Side-chain swaps in an antibody Fv against the antirepressor AbbA

The starting design was an antibody Fv that sat across two helices of the Bacillaceae antirepressor AbbA and the loop joining them. Nothing was measured in a lab, and every structure and effect described here was computed.

Target sequence: MEKTKNDLLLSETEKDLLLEVLISQNYVKELVSCEITDIECGVKKTEEARIKKLNDLFDRIVDAGL

Starting design: VH: QVQLVQSGAEVKKPGASVKVSCKASGYIITYYITNWMRQAPGQGLEWMGWIHKNLGMITYADKFQGRVTFTLDTSISTAYMELSRLRSDDTAVYYCARIDFKELAFAYWGQGTLVTVSS VL: DVVMTQSPLSLPVTLGQPASISCRSSQSLLDSDGDNLLHWYLQKPGQSPQLLIYLASNRASGVPDRFSGSGSGTDFTLKISRVEAEDVGVYYCMQQIQEPVTFGQGTKLEIK

This is the structural model for those sequences.
């Protein structure tokens, strides 16, 4: 039953607000891009499926004009 | 099965340019960084930089800035390295390579392309 | 730039004897996750480099257990417990903590 440490649990409203802030600051594209490059430069471990999902997400962000 | 296959050996004169190709199979080449390295005869390995086509990002090692260009043709899954204003100390085997994301290391290498620059 | 220094640069070894190669970096290669971003490669004559040891101490797939890696921070060692003829080549350490990615000078292992 113990949640270790101060886990942040976001309501659906808080998730929407966070996303709106990231979009309004033009951070979404840059953050996903930085995650991809950290992984692919050999600095961050991941599984193959995750890097493909990140690249797919980047494409969707670009297509949406974000 | 990840595989990188490079173009054949080249002989060039000083002042010319060379363009080495690296054809990738077994993955979506635009989703991954393609690294370039070289190795002069009897010398160690030297990193030249990388390209990530989908992100539109390119990094050139300072030593090669202004002489090297990385490009990629998505339709044939092929990366290119072009080195201009060649001089004799550019004689080397040129390699493309990719990181494995569990090992965080260059696990996938092309077979190498010997470029000889001589008068 | 992170300078990688290997020793020895030349390593003649009798078959069946142990071998040891040292690699030092000019700054710590330990990342925030506790991993040392230091890798070892073997380049056999006429071949591309092949990954031997990743993250200082892990053998890559298909690498015999006579190869082992150790060290942390700035000092790293590759050991071969019993050298075989197929081990001939040049061994490189490489750091991945920051760009430019840099390699040691190489250690040429030869059978004597």
């Amino acid at each position: 039953m113990e949640k270790t440490k101060n886990d942040l649990l976001l309501s659906e409203t808080e998730k929407d607000l966070l996303l709106e802030v990231l979009i309004s600051q033009n951070y979404v594209k840059e953050l996903v891009s930085c995650e991809i490059t950290d992984i692919e430069c050999g600095v961050k471990k991941t599984e193959e499926a995750r890097i493909k999902k990140l690249n797919d997400l980047f494409d969707r962000i670009v297509d949406a004009g974000l | 099965q990840v595989q990188l296959v490079q173009s054949g050996a080249e002989v060039k004169k000083p002042g010319a340019s060379v363009k080495v190709s690296c054809k990738a199979s077994g993955y979506i080449i635009t989703y991954y960084i393609t690294n370039w390295m070289r190795q002069a005869p009897g010398q160690g390995l030297e990193w030249m930089g990388w390209i990530h086509k989908n992100l539109g990002m390119i990094t050139y090692a300072d030593k090669f800035q202004g002489r090297v260009t990385f490009t990629l043709d998505t339709s044939i899954s092929t990366a290119y390295m072009e080195l201009s204003r060649l001089r004799s100390d550019d004689t080397a085997v040129y390699y493309c390579a990719r990181i494995d994301f569990k090992e965080l290391a260059f696990a996938y290498w092309g077979q190498g392309t010997l470029v000889t620059v001589s008068s | 730039d992170v300078v990688m220094t290997q020793s020895p640069l030349s390593l003649p070894v009798t078959l069946g004897q142990p071998a040891s190669i040292s690699c030092r970096s000019s700054q710590s290669l330990l990342d925030s996750d506790g991993d040392n971003l230091l890798h070892w490669y073997l380049q056999k004559p006429g071949q591309s480099p092949q990954l031997l040891i990743y993250l200082a101490s892990n053998r890559a797939s298909g690498v015999p257990d006579r190869f082992s890696g150790s060290g942390s921070g700035t000092d790293f060692t590759l050991k071969i417990s019993r050298v075989e003829a197929e081990d001939v080549g040049v061994y490189y350490c490489m750091q991945q903590i920051q760009e430019p990615v840099t390699f040691g000078q190489g250690t040429k292992l030869e059978i004597k």

Binder residues carry H: or L: for the heavy or light chain and are numbered sequentially along each. Residues without a prefix belong to the target.

CDR-H1 and CDR-H2 covered the helices, with H:Leu55 against a largely hydrophobic patch and hydrogen bonds reaching the acidic Glu40, Glu48, Asp56 and Asp59. CDR-H3 lay along the connecting loop, which runs from Gly42 to Glu47. The light chain held the backbone of Cys41 and formed a salt bridge with Lys45. This design served as the current lead at the outset.

H:Tyr31→Phe/H:Ile33→Val changed CDR-H1, where the tyrosine had hydrogen-bonded to Asp56 and Asp59 and the isoleucine had rested on Glu40. With this pair included, the binder was predicted to fall far short of the current lead. No reliable complex emerged. Losing the hydroxyl that served both aspartates is a plausible cause, though the smaller valine may share the blame.

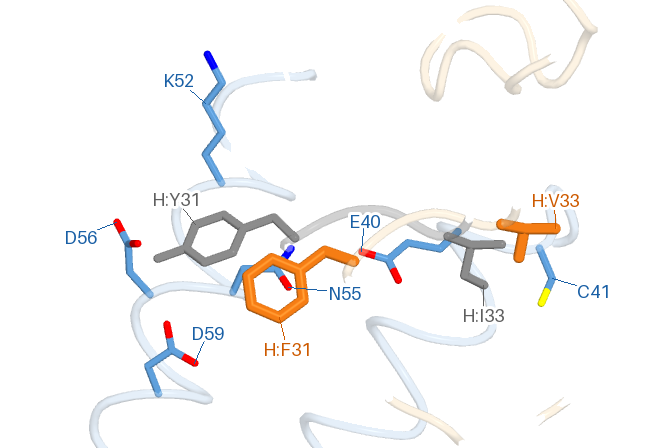
H:Tyr31→Phe/H:Ile33→Val near Glu40, Asp56 and Asp59, with old side chains gray, new ones orange and target residues blue. Here and below, any dashes link polar atoms that lie close in one sampled model; the text counts only contacts that most of the models share.

H:Asn54→Lys/H:Ile99→Ser/L:Asp35→Asn replaced, respectively, a hydrogen-bond partner of Asp59, a residue grazing Glu40 to Gly42, and the acid paired with Lys45. Compared with the current lead, these swaps were predicted to reduce affinity sharply. The binding geometry was uncertain, but a neutral asparagine could not have kept the salt bridge.

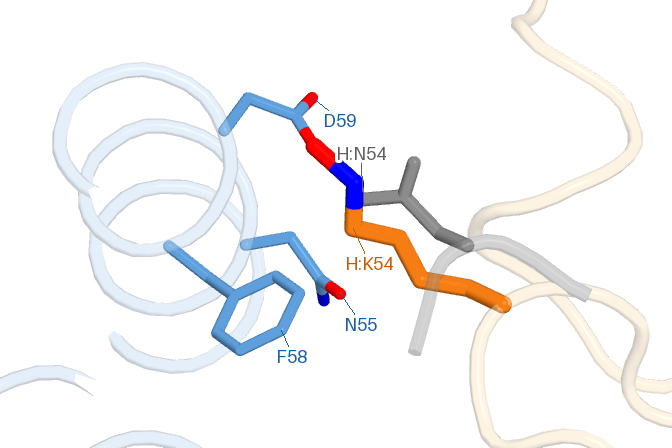
H:Asn54→Lys beside Asn55, Phe58 and Asp59.

H:Ile99→Leu/H:Leu104→Tyr/L:Gln96→Asn centred on the target loop. The isoleucine had skimmed its start, the leucine had covered Gly42, Lys44 and Lys45, and the glutamine had bonded to the Cys41 backbone. Carrying these swaps, the binder was expected to attach much less firmly. It could not be placed with confidence, leaving the cause open.

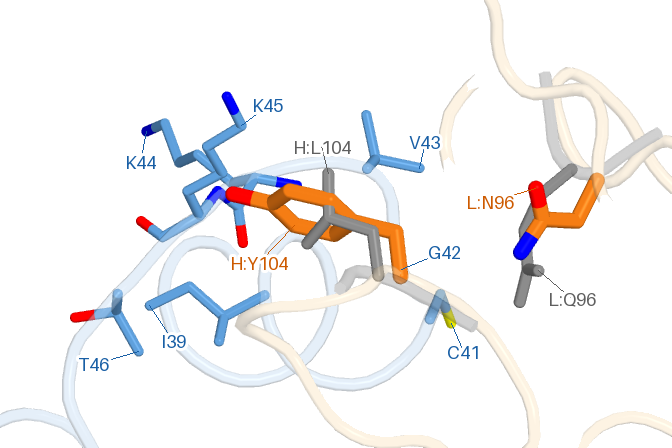
H:Leu104→Tyr/L:Gln96→Asn overlaid on the lead's pose, near Cys41, Gly42, Lys44 and Lys45.

H:Ile33→Ala/H:Asn54→Arg/H:Leu104→Gly trimmed the side chains lying on Glu40 and the loop, and lengthened the one bonded to Asp59. By prediction, this variant bound the target worse. It gave no trustworthy structure from which to separate the effects.

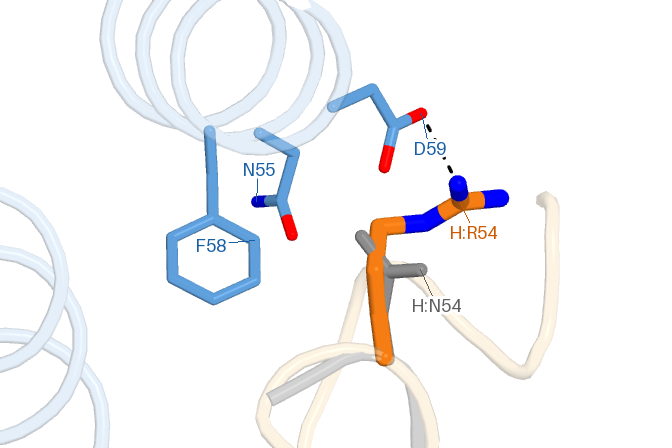
H:Asn54→Arg beside Asn55, Phe58 and Asp59.

H:Leu55→Ala/L:Glu99→Asn replaced a leucine nestled against Ser33, Ile36 and Phe58 and a glutamate that only brushed Cys41. Following these swaps, the modelled complex was far less stable, and its arrangement was unclear. Alanine is probably too short to cover the hydrophobic patch, although that swap was never tested alone.

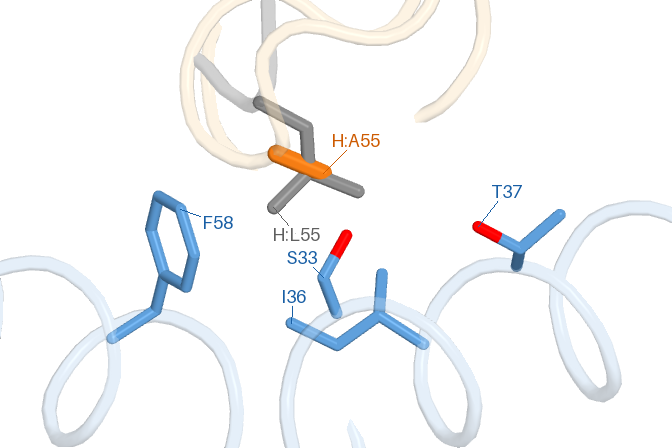
H:Leu55→Ala among Ser33, Ile36, Thr37 and Phe58.

H:Ile33→Tyr enlarged a residue that had lain against Glu40 and hydrogen-bonded to it through the binder's backbone. As long as this swap was included, the binder was expected to underperform the current lead badly. No dependable pose resulted. The ring may be too bulky for a spot where the main chain comes so close to the target.

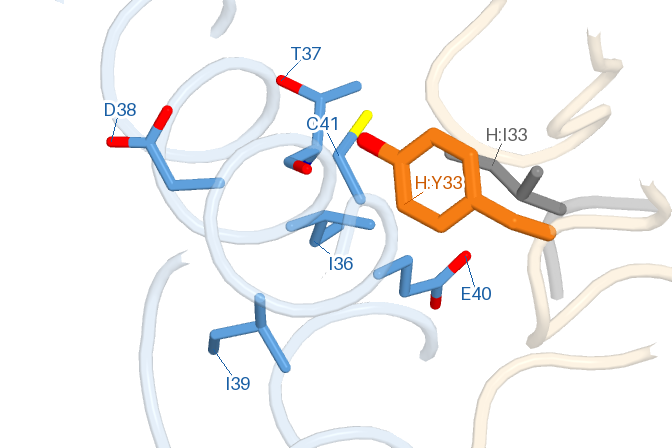
H:Ile33→Tyr overlaid on the lead's pose, near Thr37, Glu40 and Cys41.

H:Ile28→Asp/H:Met57→Lys put charges in place of an isoleucine at the fringe of Lys52 and a methionine resting on Thr37. Relative to the current lead, the pair was predicted to enhance affinity, and both swaps were carried forward. H:Lys57 kept the Thr37 contact while adding a salt bridge to Glu30 and a hydrogen bond to Ser33. Elsewhere, H:Ile99 settled onto Cys41, and H:Tyr31 lost its hold on Asp56 and its backbone bond to Asn55. H:Asp28 made no lasting contact, so the likelier contributor was the lysine, which can pack like methionine but ends in a charged hydrogen-bond donor.

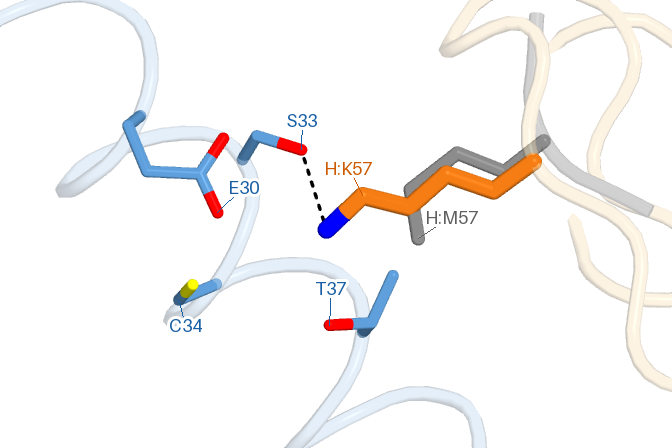
H:Met57→Lys near Glu30, Ser33 and Thr37.

H:Tyr31→Arg/H:Tyr32→Trp/H:Ile99→Phe altered residues that now touched Asn55 and Asp59, Ile51, and Glu40 to Gly42, respectively. With these swaps, the binder was predicted to attach less firmly. The arginine formed salt bridges with Asp56 and Asp59, the tryptophan leaned on Glu40, and the phenylalanine kept its predecessor's partners. Further salt bridges appeared at Lys45 and Glu48, but H:Phe101 left Ile39 and Glu40, and H:Leu104 left Lys44. The larger rings may have disturbed the fit around Glu40 by more than the added charge pairs could repay.

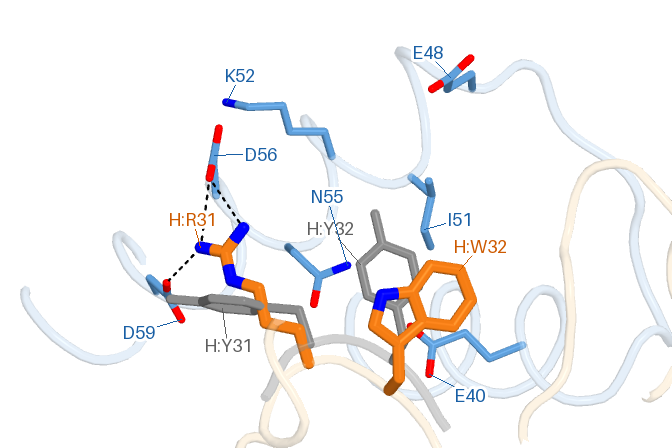
H:Tyr31→Arg/H:Tyr32→Trp near Glu40, Ile51, Asp56 and Asp59.

H:Ile33→Lys/H:Phe101→Glu/H:Lys102→Tyr replaced the isoleucine on Glu40, a ring set among Ile39, Glu40, Glu48 and Ile51, and a lysine with no consistent partner. This variant was predicted to bind far worse, and its position on the target was unresolved. Burying a lysine, or placing an acid between target glutamates, could each have been costly.

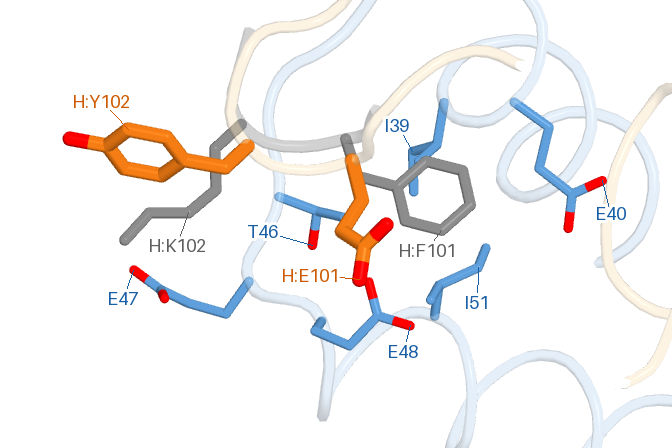
H:Phe101→Glu/H:Lys102→Tyr overlaid on the lead's pose, near Ile39, Glu40, Glu47 and Glu48.

H:Trp50→Phe/L:Gln96→Trp changed the ring lying on Cys41 and the amide bonded to that residue's backbone. After these swaps, the computed complex was much less stable. No credible pose was available to inspect, but the smaller ring could have loosened the packing while the larger one crowded Cys41 and Gly42.

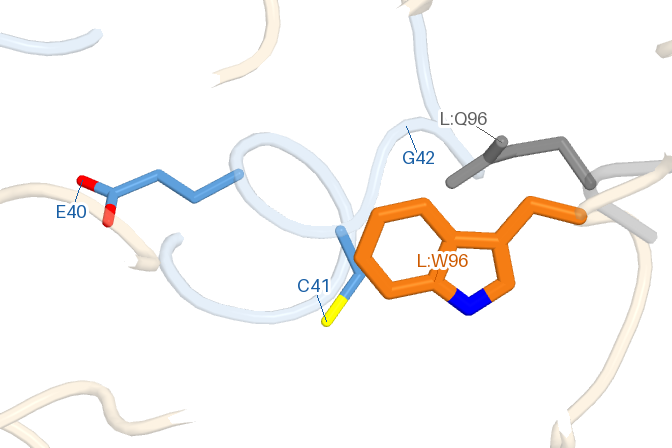
L:Gln96→Trp overlaid on the lead's pose, near Glu40, Cys41 and Gly42.

H:Tyr32→His exchanged the ring resting on Ile51 for a smaller, more polar one. With this swap included, the binder was predicted to outbind the current lead by a wide margin, and the variant took its place. The histidine lay against Glu40 and hydrogen-bonded to it, while H:His52 gave up its own bond to that glutamate. Thr37 gained packing from H:Trp50 and a hydrogen bond from H:Lys57. The compact imidazole seems to put a donor where Glu40 can use it, whereas the earlier tryptophan had reached Glu40 without bonding.

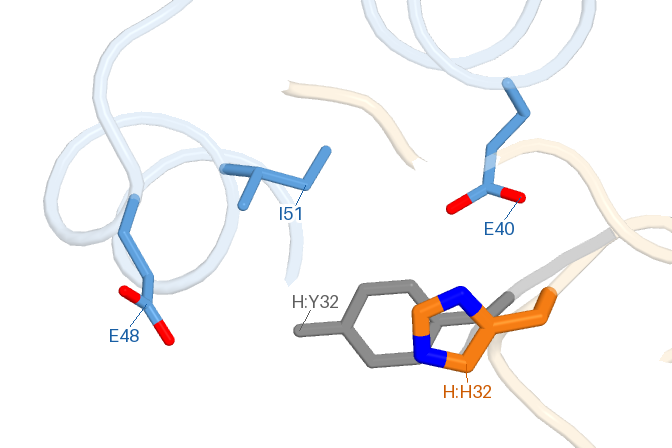
H:Tyr32→His near Glu40, Glu48 and Ile51.

H:Ile99→Ala shortened a side chain seated on Cys41. Compared with the current lead, it was predicted to reduce affinity greatly. The alanine only grazed Glu40, and H:Ile33 picked up a contact with Cys41. That apparently could not replace the hydrophobic bulk lost at the end of the helix.

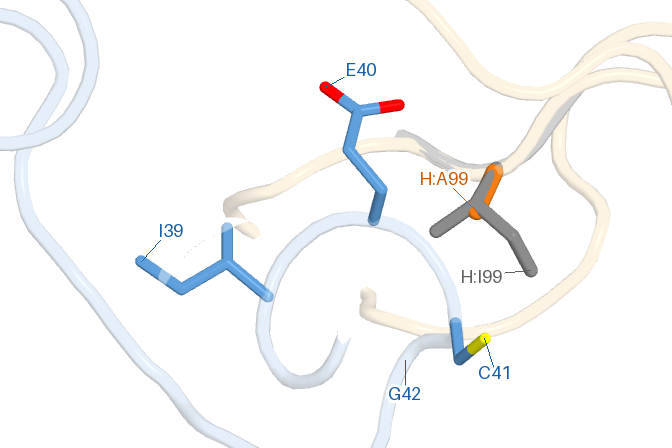
H:Ile99→Ala beside Glu40, Cys41 and Gly42.

H:Leu104→Ser replaced the leucine spanning Gly42, Lys44 and Lys45. Carrying it, the binder was expected to attach about as firmly, so the lead stood. Serine kept the Gly42 contact and bonded to the Lys45 backbone, while H:Phe101 gained a backbone-to-backbone bond with Thr46. These polar contacts may have offset the lost packing.

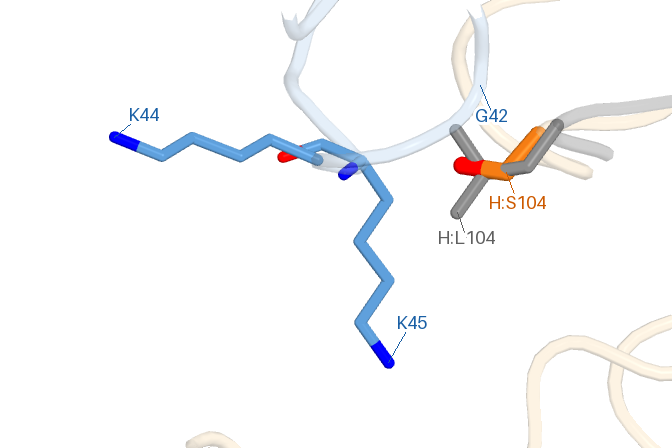
H:Leu104→Ser beside Gly42, Lys44 and Lys45.

H:Leu104→Gly/L:Asp31→Tyr/L:Gln96→Asn changed that same leucine, an aspartate just within reach of Val43, and the glutamine on Cys41 and Gly42. This variant was predicted to bind better and became the current lead. L:Tyr31 packed against Val43, L:Asn96 kept the bond to the Cys41 backbone, and the glycine made only glancing contact. H:Phe101 bonded to the Thr46 backbone, H:Lys102 paired with Glu47, and H:His52 rested on Glu40. A ring should suit the nonpolar valine better than a carboxylate, and glycine may have let CDR-H3 settle, but no swap was isolated. The glycine and asparagine had each appeared in a losing combination, which shows how little a group's result says about its members.

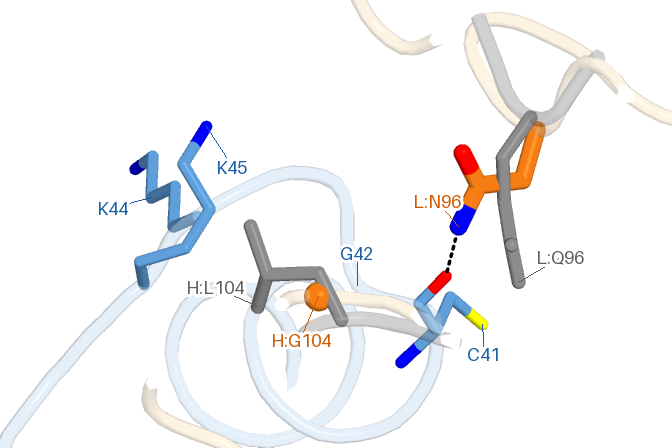
L:Gln96→Asn/H:Leu104→Gly near Cys41, Gly42, Lys44 and Lys45.

H:Phe101→Ser removed the ring lying among Ile39, Glu40, Glu48 and Ile51. Following this swap, the modelled complex was about equally stable, and the lead was unchanged. Serine kept the main-chain bond to Thr46 and added one from its hydroxyl to the same backbone. The ring's packing vanished, as did the H:His52 contact with Glu40 and the H:Lys102 salt bridge. The new bond may have compensated, or the ring contributed less than its contacts suggested.

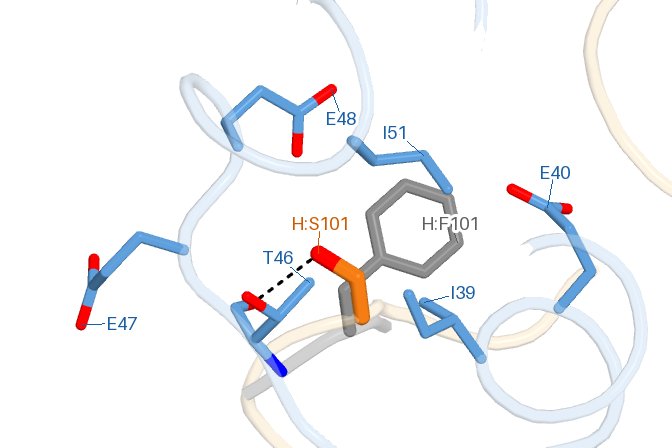
H:Phe101→Ser among Ile39, Glu40, Thr46, Glu48 and Ile51.

H:Glu103→Ile put a hydrophobic side chain where a glutamate had brushed Lys45. With it included, the binder was predicted to track the current lead closely, and the swap was not kept. Isoleucine met Lys45 just as lightly, suggesting that the charge had done little.

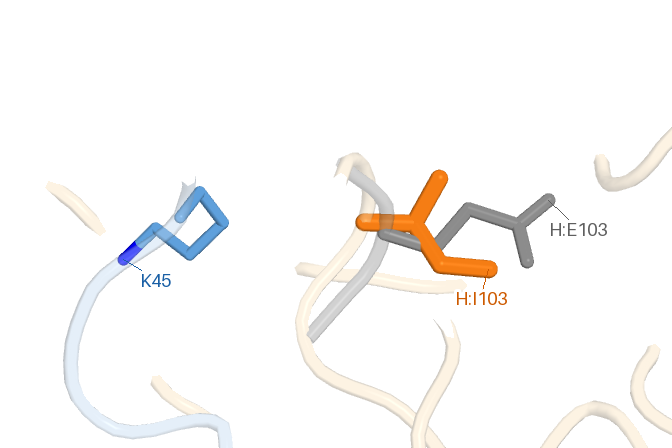
H:Glu103→Ile beside Lys45.

H:Glu103→Gln neutralized the same glutamate near Lys45 while keeping its shape. Against the current lead, it was predicted to preserve affinity, and it was also left out. The contact stayed marginal, as would be expected of a position at the rim of the interface.

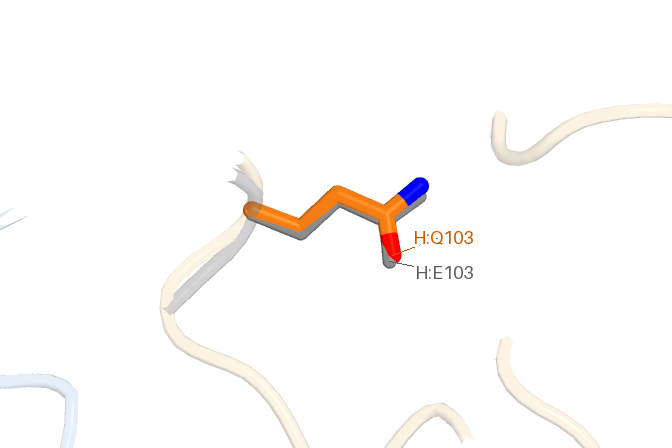
H:Glu103→Gln, with no target residue near enough to be drawn.

L:Leu55→Arg replaced a leucine lying against Lys45. Carrying it, the binder was expected to attach with much the same firmness, so the lead remained. Arginine still touched Lys45 and bonded to the backbones of Gly42 and Val43, while L:Tyr31 reached Lys44. However, Lys45 now had a positive neighbour and lost its salt bridge with L:Asp33 and its packing with L:Asp35. The gains and losses probably cancelled.

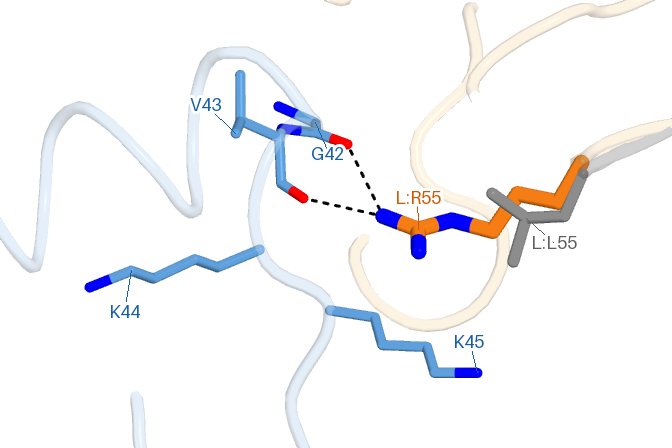
L:Leu55→Arg near Gly42, Val43, Lys44 and Lys45.

The best design overall carried H:Ile28→Asp/H:Tyr32→His/H:Met57→Lys/H:Leu104→Gly/L:Asp31→Tyr/L:Gln96→Asn. Its interface was modelled with confidence, and it was predicted to bind far better than the start.

Final design: VH: QVQLVQSGAEVKKPGASVKVSCKASGYDITYHITNWMRQAPGQGLEWMGWIHKNLGKITYADKFQGRVTFTLDTSISTAYMELSRLRSDDTAVYYCARIDFKEGAFAYWGQGTLVTVSS VL: DVVMTQSPLSLPVTLGQPASISCRSSQSLLYSDGDNLLHWYLQKPGQSPQLLIYLASNRASGVPDRFSGSGSGTDFTLKISRVEAEDVGVYYCMQNIQEPVTFGQGTKLEIK

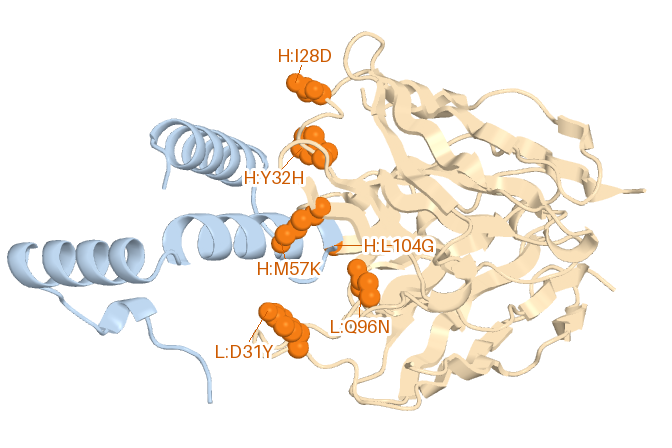
The whole final complex, with the target pale blue, the binder pale orange and side chains that differ from the start as orange spheres.

Above all, the predictions favored a close fit around Glu40 and Cys41. Single swaps supported a compact hydrogen-bonding ring at H:32, isoleucine's bulk at H:99, and isoleucine over a large aromatic at H:33. Grouped swaps gave weaker support for H:Trp50 on Cys41, an amide at L:96 for its backbone, H:Leu55 on Ile36 and Phe58, and the neutral donors H:Tyr31 and H:Asn54 at Asp59. They also pointed to a ring at L:31 against Val43, acids around Lys45, and lysine at H:57, which ended up bonded to Ser33 and Thr37 without its Glu30 salt bridge.

H:101 and H:104 each tolerated a serine bonded to the loop's backbone, and H:103 and L:55 accepted the single swaps tried without a predicted gain. The predictions argued against crowding Glu40, stripping hydrophobic cover from Cys41 or the Ile36 patch, and assuming that more salt bridges would make up for a poorer fit.